Student: A lone phenylalanine sits on a helix in this site, amid many lysines and arginines. The target is a SWIM-type domain-containing protein from Eubacteriales, and the binder is an antibody Fv.

Target: MLRKLLGKVEAGRFGRALAGLQAGWQWEVRHRVFVARGVELRGKVKYSSKVYSVSISPKGASCSCDDFINRGVLCMHIAFVAMAELSHEAAERSAHRQVQEVRAGQ

Starting Fv: VH: EVKLEESGGGLVQPGGSMKLSCVASRFTLENVWVNWVRQSPEKGLEWVAQIDSEFNDYATHYAESVKGRFTISRDDSKSSVYLQMNNLRAEDTGIYYCTGPPFINWGQGTLVTVSA VL: DIVMTQAAPSVPVTPGESVSISCRSSKSLLYNNRNSYLYWFLQRPGQSPQLLIYRDDTRASGVPDRFSGSGSGTAFTLRISRVEAEDVGVYYCMQELQNPLTFGAGTKLELK

Backbone model:
Amino acid sequence: MLRKLLGKVEAGRFGRALAGLQAGWQWEVRHRVFVARGVELRGKVKYSSKVYSVSISPKGASCSCDDFINRGVLCMHIAFVAMAELSHEAAERSAHRQVQEVRAGQ
Amino acid sequence: EVKLEESGGGLVQPGGSMKLSCVASRFTLENVWVNWVRQSPEKGLEWVAQIDSEFNDYATHYAESVKGRFTISRDDSKSSVYLQMNNLRAEDTGIYYCTGPPFINWGQGTLVTVSA
Amino acid sequence: DIVMTQAAPSVPVTPGESVSISCRSSKSLLYNNRNSYLYWFLQRPGQSPQLLIYRDDTRASGVPDRFSGSGSGTAFTLRISRVEAEDVGVYYCMQELQNPLTFGAGTKLELK
């Protein structure tokens, strides 16, 4: 779901979202529920005193920013959330593997 | 400026059929889910139906009061959502709004009157 | 279904005063100590509903900061500071936790 969504993001917005990930924008999760067709996500993107409400689910995506409100596009904030969630998943798998490797090496 | 515009309402007899349209201008519908909400003096605001984006294969959801009688559909290439209403009843009378997520964008509504 | 109850059908107010509008849900709108799934709308005479506050504490674009929401899972309050004449209309709460989406019956704000 998240990778498919990122594949639809316009290149400029994708690049700005990636820059946000590198700059340490905050993704504050207010809802994360795994469902049959993916994940339901809601929360806040915070940076430079700005706060945006973002939602991603199988039914669609939304953001409180002007780019989404005025155009309905997958904005940089929606893309950033997808990136942050994929990074979180990768970090959790790596931490789990490290625990498994320590146990096995004993 | 985003504008949603409902059309297709009017007077119809019980048992009749009607198709409502909702057209979005300057707004990409393909990434969002769309709802029909109706309003009447007796029941106030009442959710009617929802159609999801392509991500969920355009899945549809209906209020129990309209299941089997109403069909929601969309054509993203025309920035349009539709509500086919069959076997209409007096209690279906009301103003029908289409609304986009997260219920920020509402049309002006189209009046459906079901009366003998 | 989740029942949304607005016990007061109308609230009279004098311009410049502050007012609170209450809403209750039949089920907690918290999920794992996360935000309520509550929405507040204003419908002015002859107009479509206008979103004021959604997903507990997000104020919609263009809504003055004298509108604020608070809540505790099943009891919610919309507060309007320094009421103006343009605030007259019917206020609705709505829940988006589960289908069917459900609205309160509305609370009409009237000038004295």

How do they meet?

Tutor: Every structure and binding effect here comes from calculation, with nothing measured in an assay. Numbering is sequential along each chain; binder residues are marked VH or VL, and the others are the target's. VH covers that phenylalanine, F68, and the stretch from P58 to S62, while VL faces R30, H31, R42 and K44. Each trial is compared with the parent, the best design so far.

Student: What happens with VH F27H and VL Y31H?

Tutor: VH F27 lies against F68, I69, R71 and G72, and VL Y31 against H31 and V33. Predicted affinity decreases. VH H27 loses F68 and I69, and VL H31 loses V33, suggesting that the smaller, more polar rings cover hydrophobic surface poorly.

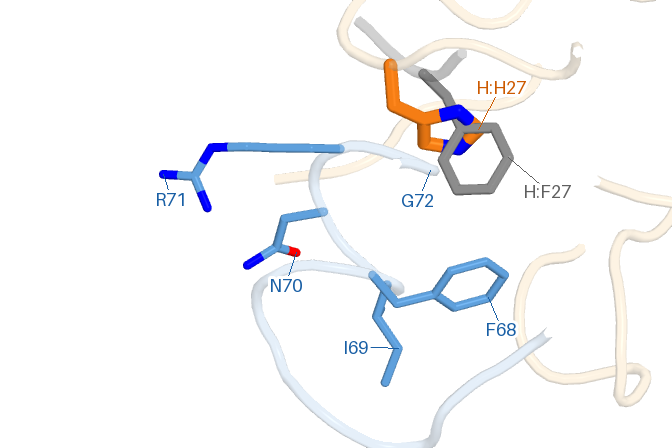
VH F27H near F68 and I69, with the old side chain gray, the new one orange and target residues blue. Each close-up shows one of several predicted models, with close polar atoms joined by dashes; the text follows the consensus of the predictions, so the two can differ.

Student: How about VH T28S with VH D57E?

Tutor: VH T28 hydrogen-bonds to the R71 backbone, and VH D57 forms a salt bridge with R37. Predicted affinity is about the same, so the parent stays. Serine keeps the bond between backbones and glutamate keeps the bridge, which may be why little changes.

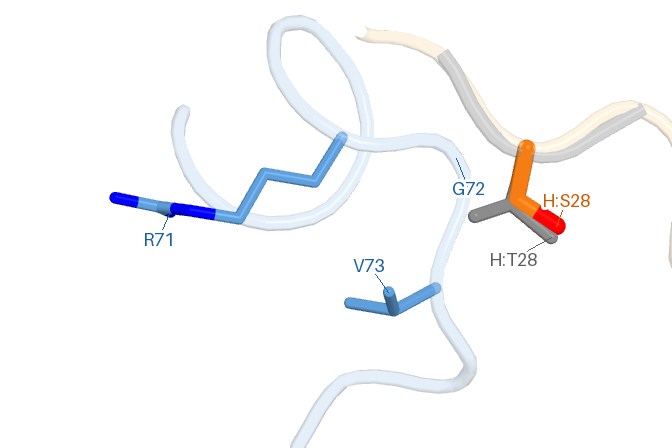
VH T28S beside R71, G72 and V73.

Student: And VH F55D with VL D57Y?

Tutor: VH F55, in CDR-H2, rests on K4, L5 and K8, while VL D57 pairs with R30 and K44. The calculation strongly disfavors this variant and cannot place it reliably. Aspartate probably makes a poor replacement for a ring against nonpolar surface, though the VL substitution also removes a complementary charge.

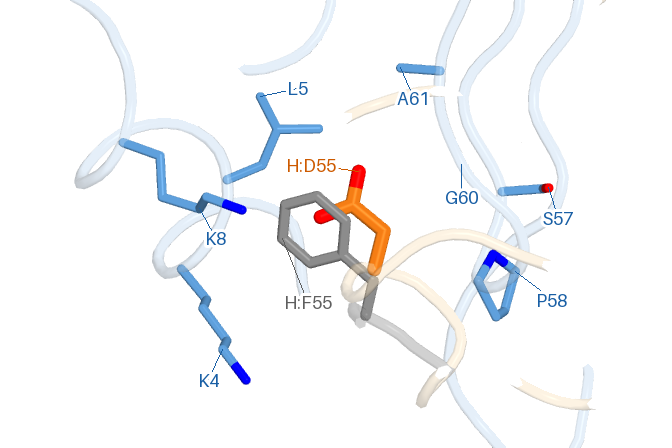
VH F55D laid onto the parent's pose, near K4, L5 and K8.

Student: What do VH N31E and VH W33D do?

Tutor: In CDR-H1, VH N31 bonds to the backbones of A61 and G72 and touches L74, and VH W33 covers K59, G60 and A61. Predicted affinity falls sharply, with no dependable pose. Even on a basic target, added acids apparently cannot replace a close fit against the backbone.

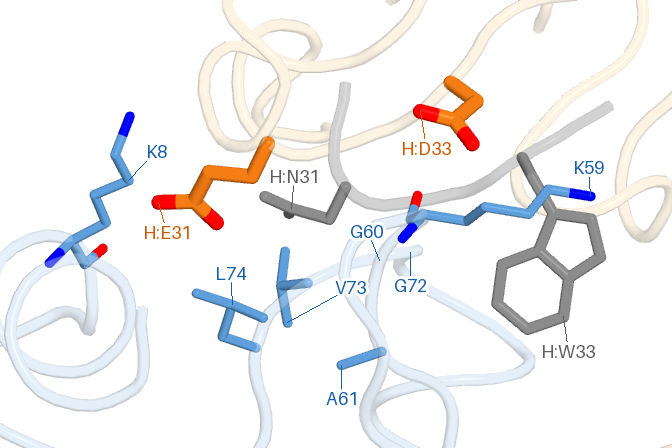
VH N31E and VH W33D near K59, G60, A61 and G72.

Student: What about VH F55L and VL Y54K?

Tutor: The first replaces the ring on K4, L5 and K8; the second, a framework tyrosine that grazes S53 and S64. This design is predicted to bind more weakly. Leucine touches K4 and P58 but leaves L5 and K8, and lysine only brushes S53. Reduced packing or extra positive charge near a basic surface could be responsible.

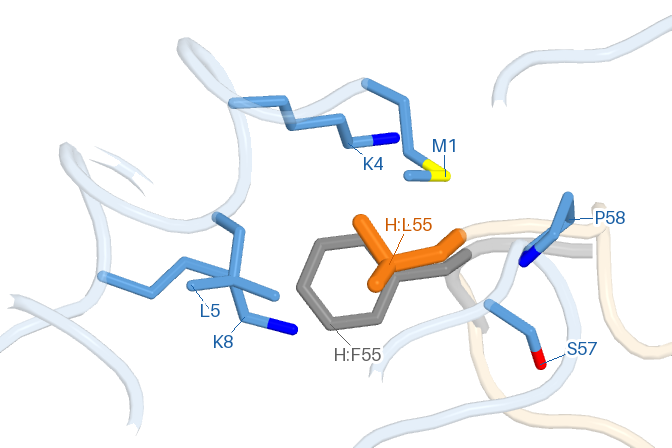
VH F55L near K4, L5, K8 and P58.

Student: Suppose VH N31F, VH W33E and VL D57W come together?

Tutor: The original VH residues lie along K59 to A61, and the VL aspartate pairs with R30 and K44. The combination is heavily disfavored by the calculation. Its placement is uncertain, but losing the VH W33 ring and VH N31 amide again is a plausible cause.

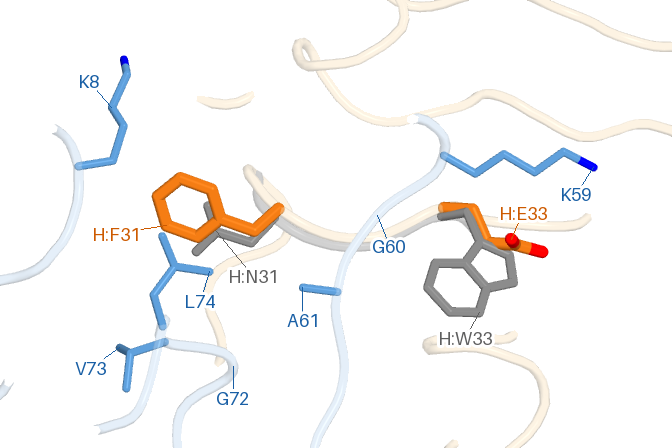
VH N31F and VH W33E near K59, A61 and L74.

Student: What of VH R26G, VH D52N and VH D57G?

Tutor: VH R26 skims N70 and R71, VH D52 touches K59, and VH D57 pairs with R37. Predicted affinity decreases, and no trustworthy pose emerges. Removing acids beside basic residues may cost attraction, and the glycines may loosen the loops.

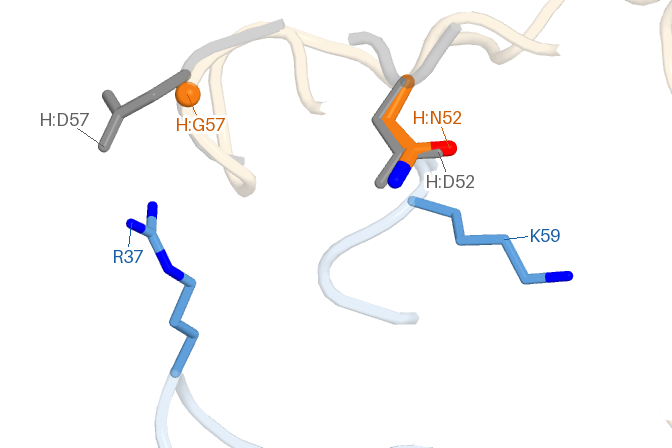
VH D52N and VH D57G with R37 and K59.

Student: And VH R26P with VL D57Y?

Tutor: That alters the marginal contact with N70 and R71, and the acid facing R30 and K44. Predicted binding is essentially unchanged, and the parent stays. Proline remains marginal, and tyrosine finds no steady partner. Those salt bridges therefore look dispensable, which points toward VH F55D as the larger problem in its earlier pairing.

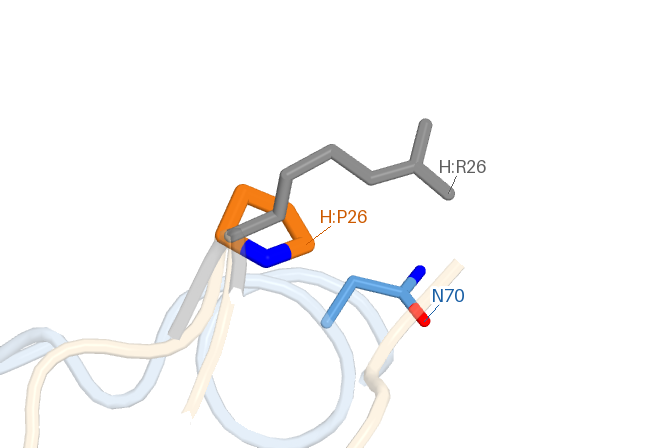
VH R26P beside N70.

Student: How do VL R34K and VL Y54K fare?

Tutor: VL R34 leans on R30, while VL Y54 hardly reaches S53 and S64. The pair is predicted to bind more weakly. Neither lysine holds a contact, and VL Y37 stops packing against H31. Both trials containing VL Y54K lose ground, although neither isolates it.

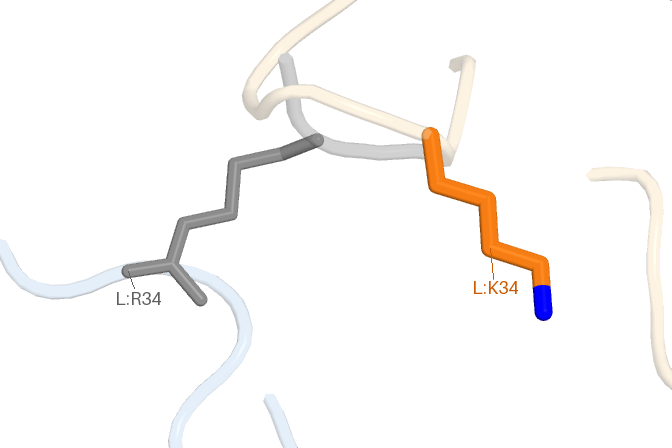
VL R34K, with the parent laid onto the new pose and no target residue close enough to draw.

Student: What about VH N56K with VL N35S?

Tutor: VH N56 hydrogen-bonds to R37 and sits against P58, backbone bonded to backbone; VL N35 just brushes R30. Predicted affinity drops steeply. There is no reliable pose to inspect, but lysine might be repelled by R37 and K59.

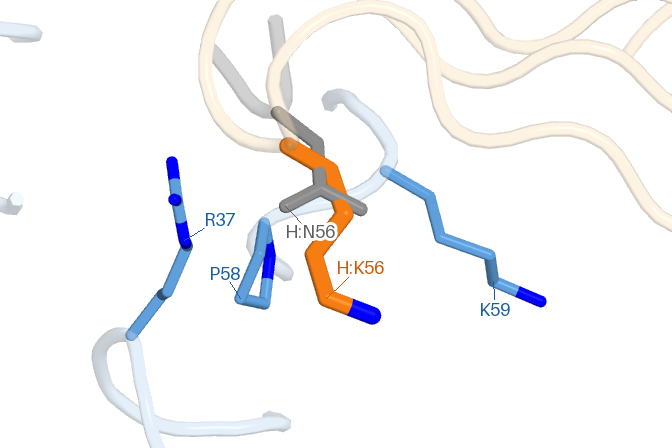
VH N56K near R37, P58 and K59.

Student: And VH F55W, VL Y37Q and VL L97Y?

Tutor: VH F55 contacts K4, L5 and K8, VL Y37 contacts H31 and R42, and VL L97 has no steady partner. This variant is predicted to bind more tightly and becomes the parent. Tryptophan spans L5, G60, A61 and L74, glutamine hydrogen-bonds to R42, and VL Y97 remains unengaged. The larger ring plausibly fills a nonpolar patch better, but the gain belongs to the three substitutions together.

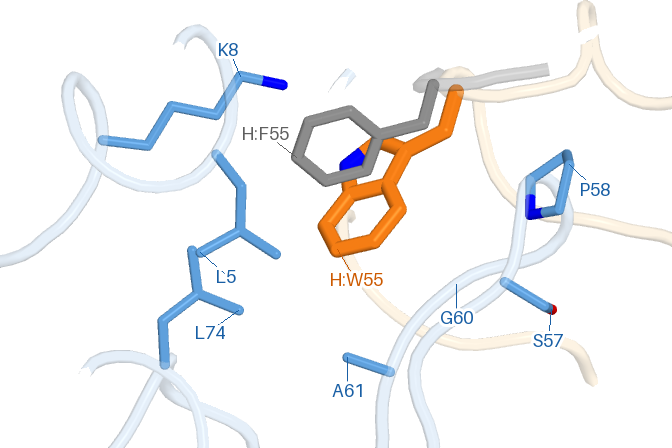
VH F55W among L5, G60, A61 and L74.

Student: What happens with VH D57E and VL P100S?

Tutor: VH D57 bridges to R37; VL P100, in CDR-L3, makes no lasting contact. Predicted affinity increases, and both are carried forward. Glutamate now lies against R37, and CDR-H1 gains contacts with F68 and G72 while CDR-L1 loses some. VH D57E brings no gain in its earlier pairing, so the contacts leave the cause unclear.

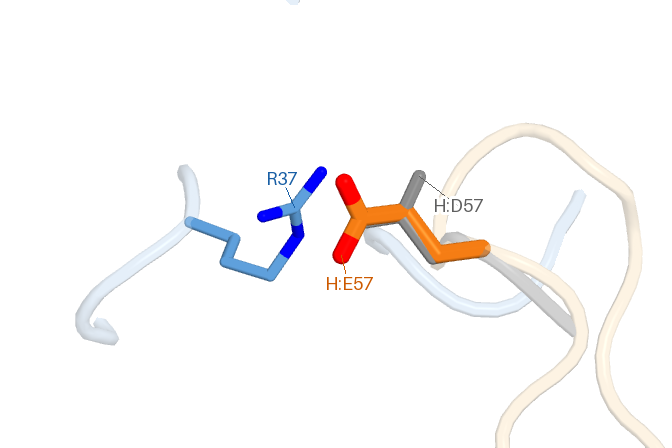
VH D57E beside R37.

Student: How about VH T28S with VH P102D?

Tutor: VH T28 bonds to R71 and touches G72, and VH P102, in CDR-H3, rests on C63 and F68. The calculation favors this pair, making it the parent. Serine keeps the backbone bond, aspartate hydrogen-bonds to S62, and VH P101 and VH I104 take up contact with F68. Adding a polar bond while keeping F68 covered may explain the gain, despite some lost bonds to K59, though neither substitution is tested alone.

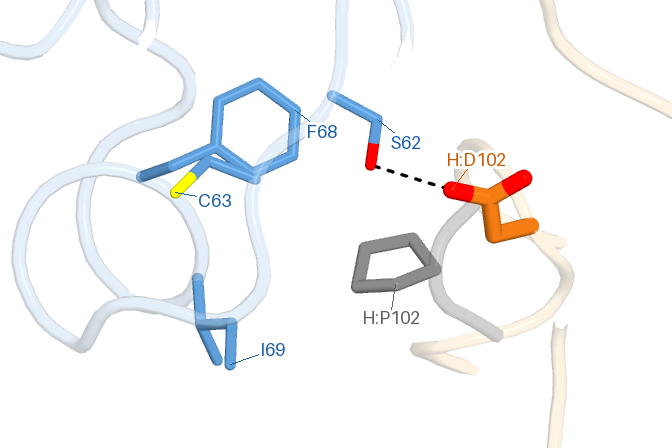
VH P102D near S62, C63 and F68.

Student: What do VH V32S and VH N56K do?

Tutor: VH V32 touches F68, and VH N56 holds P58. The design is predicted to bind much more weakly. Serine scarcely reaches F68, while lysine keeps the P58 contacts and lies against K59. Lost hydrophobic cover and neighboring positive charges could both contribute.

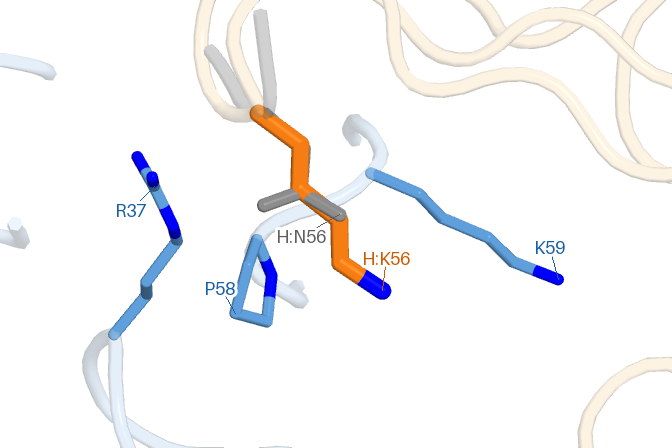
VH N56K alongside R37, P58 and K59.

Student: And VH F27Y, VH N31D and VL E96S?

Tutor: VH F27 lies on the F68 patch, VH N31 meets A61 and L74, and VL E96 now pairs with K59. Predicted affinity decreases greatly, leaving no credible pose. Burying a hydroxyl, charging VH position 31 or removing the salt bridge might each hurt.

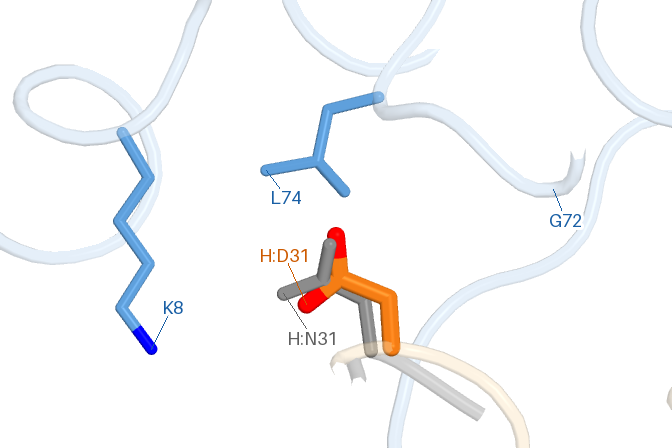
VH N31D laid onto the parent's pose, near K8, G72 and L74.

Student: What about VH V32D with VH S53Y?

Tutor: VH V32 contacts F68, and VH S53 hydrogen-bonds to the K59 backbone. The pair is strongly disfavored by the calculation, and its pose is unresolved. A charge probably suits F68 poorly, and tyrosine may be too bulky where the backbones meet.

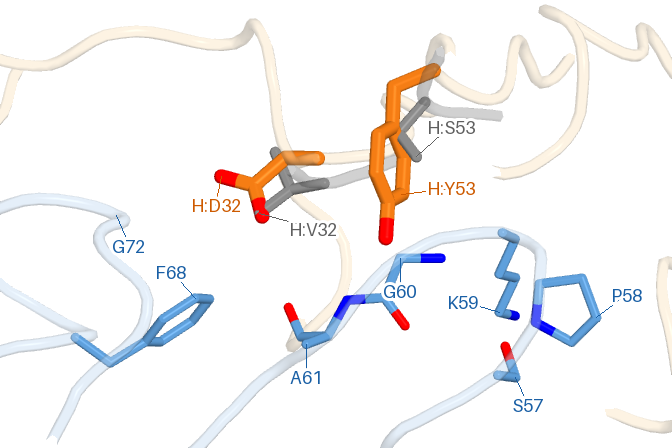
VH S53Y and VH V32D laid onto the parent's pose, near K59 and F68.

Student: How do VH S28D and VH N56S fare?

Tutor: VH S28 bonds to R71 and VH N56 to P58, both through their backbones. Predicted affinity holds roughly level, so the parent stays. Both bonds survive, and serine touches R37 and P58. Such bonds need no particular side chain, which may explain the tolerance, although both designs with VH N56K fare badly.

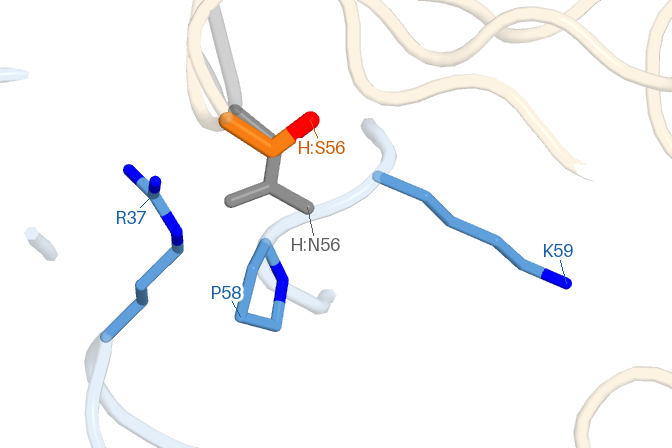
VH N56S near R37, P58 and K59.

Student: Which design is best overall?

Tutor: It carries VH T28S, VH F55W, VH D57E and VH P102D, with VL Y37Q, VL L97Y and VL P100S. It is predicted to bind much more tightly than the start, and its interface is modelled with confidence.

Final Fv: VH: EVKLEESGGGLVQPGGSMKLSCVASRFSLENVWVNWVRQSPEKGLEWVAQIDSEWNEYATHYAESVKGRFTISRDDSKSSVYLQMNNLRAEDTGIYYCTGPDFINWGQGTLVTVSA VL: DIVMTQAAPSVPVTPGESVSISCRSSKSLLYNNRNSQLYWFLQRPGQSPQLLIYRDDTRASGVPDRFSGSGSGTAFTLRISRVEAEDVGVYYCMQEYQNSLTFGAGTKLELK

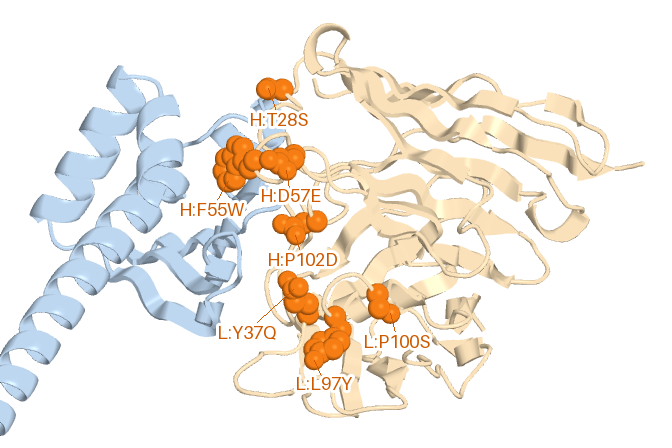
The final complex, with the target pale blue, the binder pale orange and side chains that differ from the start as orange spheres.

Student: So what does this target want from a binder?

Tutor: The predictions favor nonpolar cover around F68 and I69 from VH F27, VH V32, VH P101 and VH I104, and large aromatic rings over G60 and A61 from VH W33 and VH W55. They favor keeping the compact, neutral VH N31 and VH S53 where backbones pair, with more freedom at VH position 28. Acids appear to suit places with a partner: VH E57 by R37, VH D102 by S62 and VL E96 by K59, although VL D57 seems replaceable.

The calculation disfavors designs that put acids at VH positions 31, 32, 33 or 55, make the cover over F68 more polar, add bulk at VH position 53, or introduce lysine at VH position 56 or VL position 54. Since the substitutions always come in groups, each single-position preference remains an inference.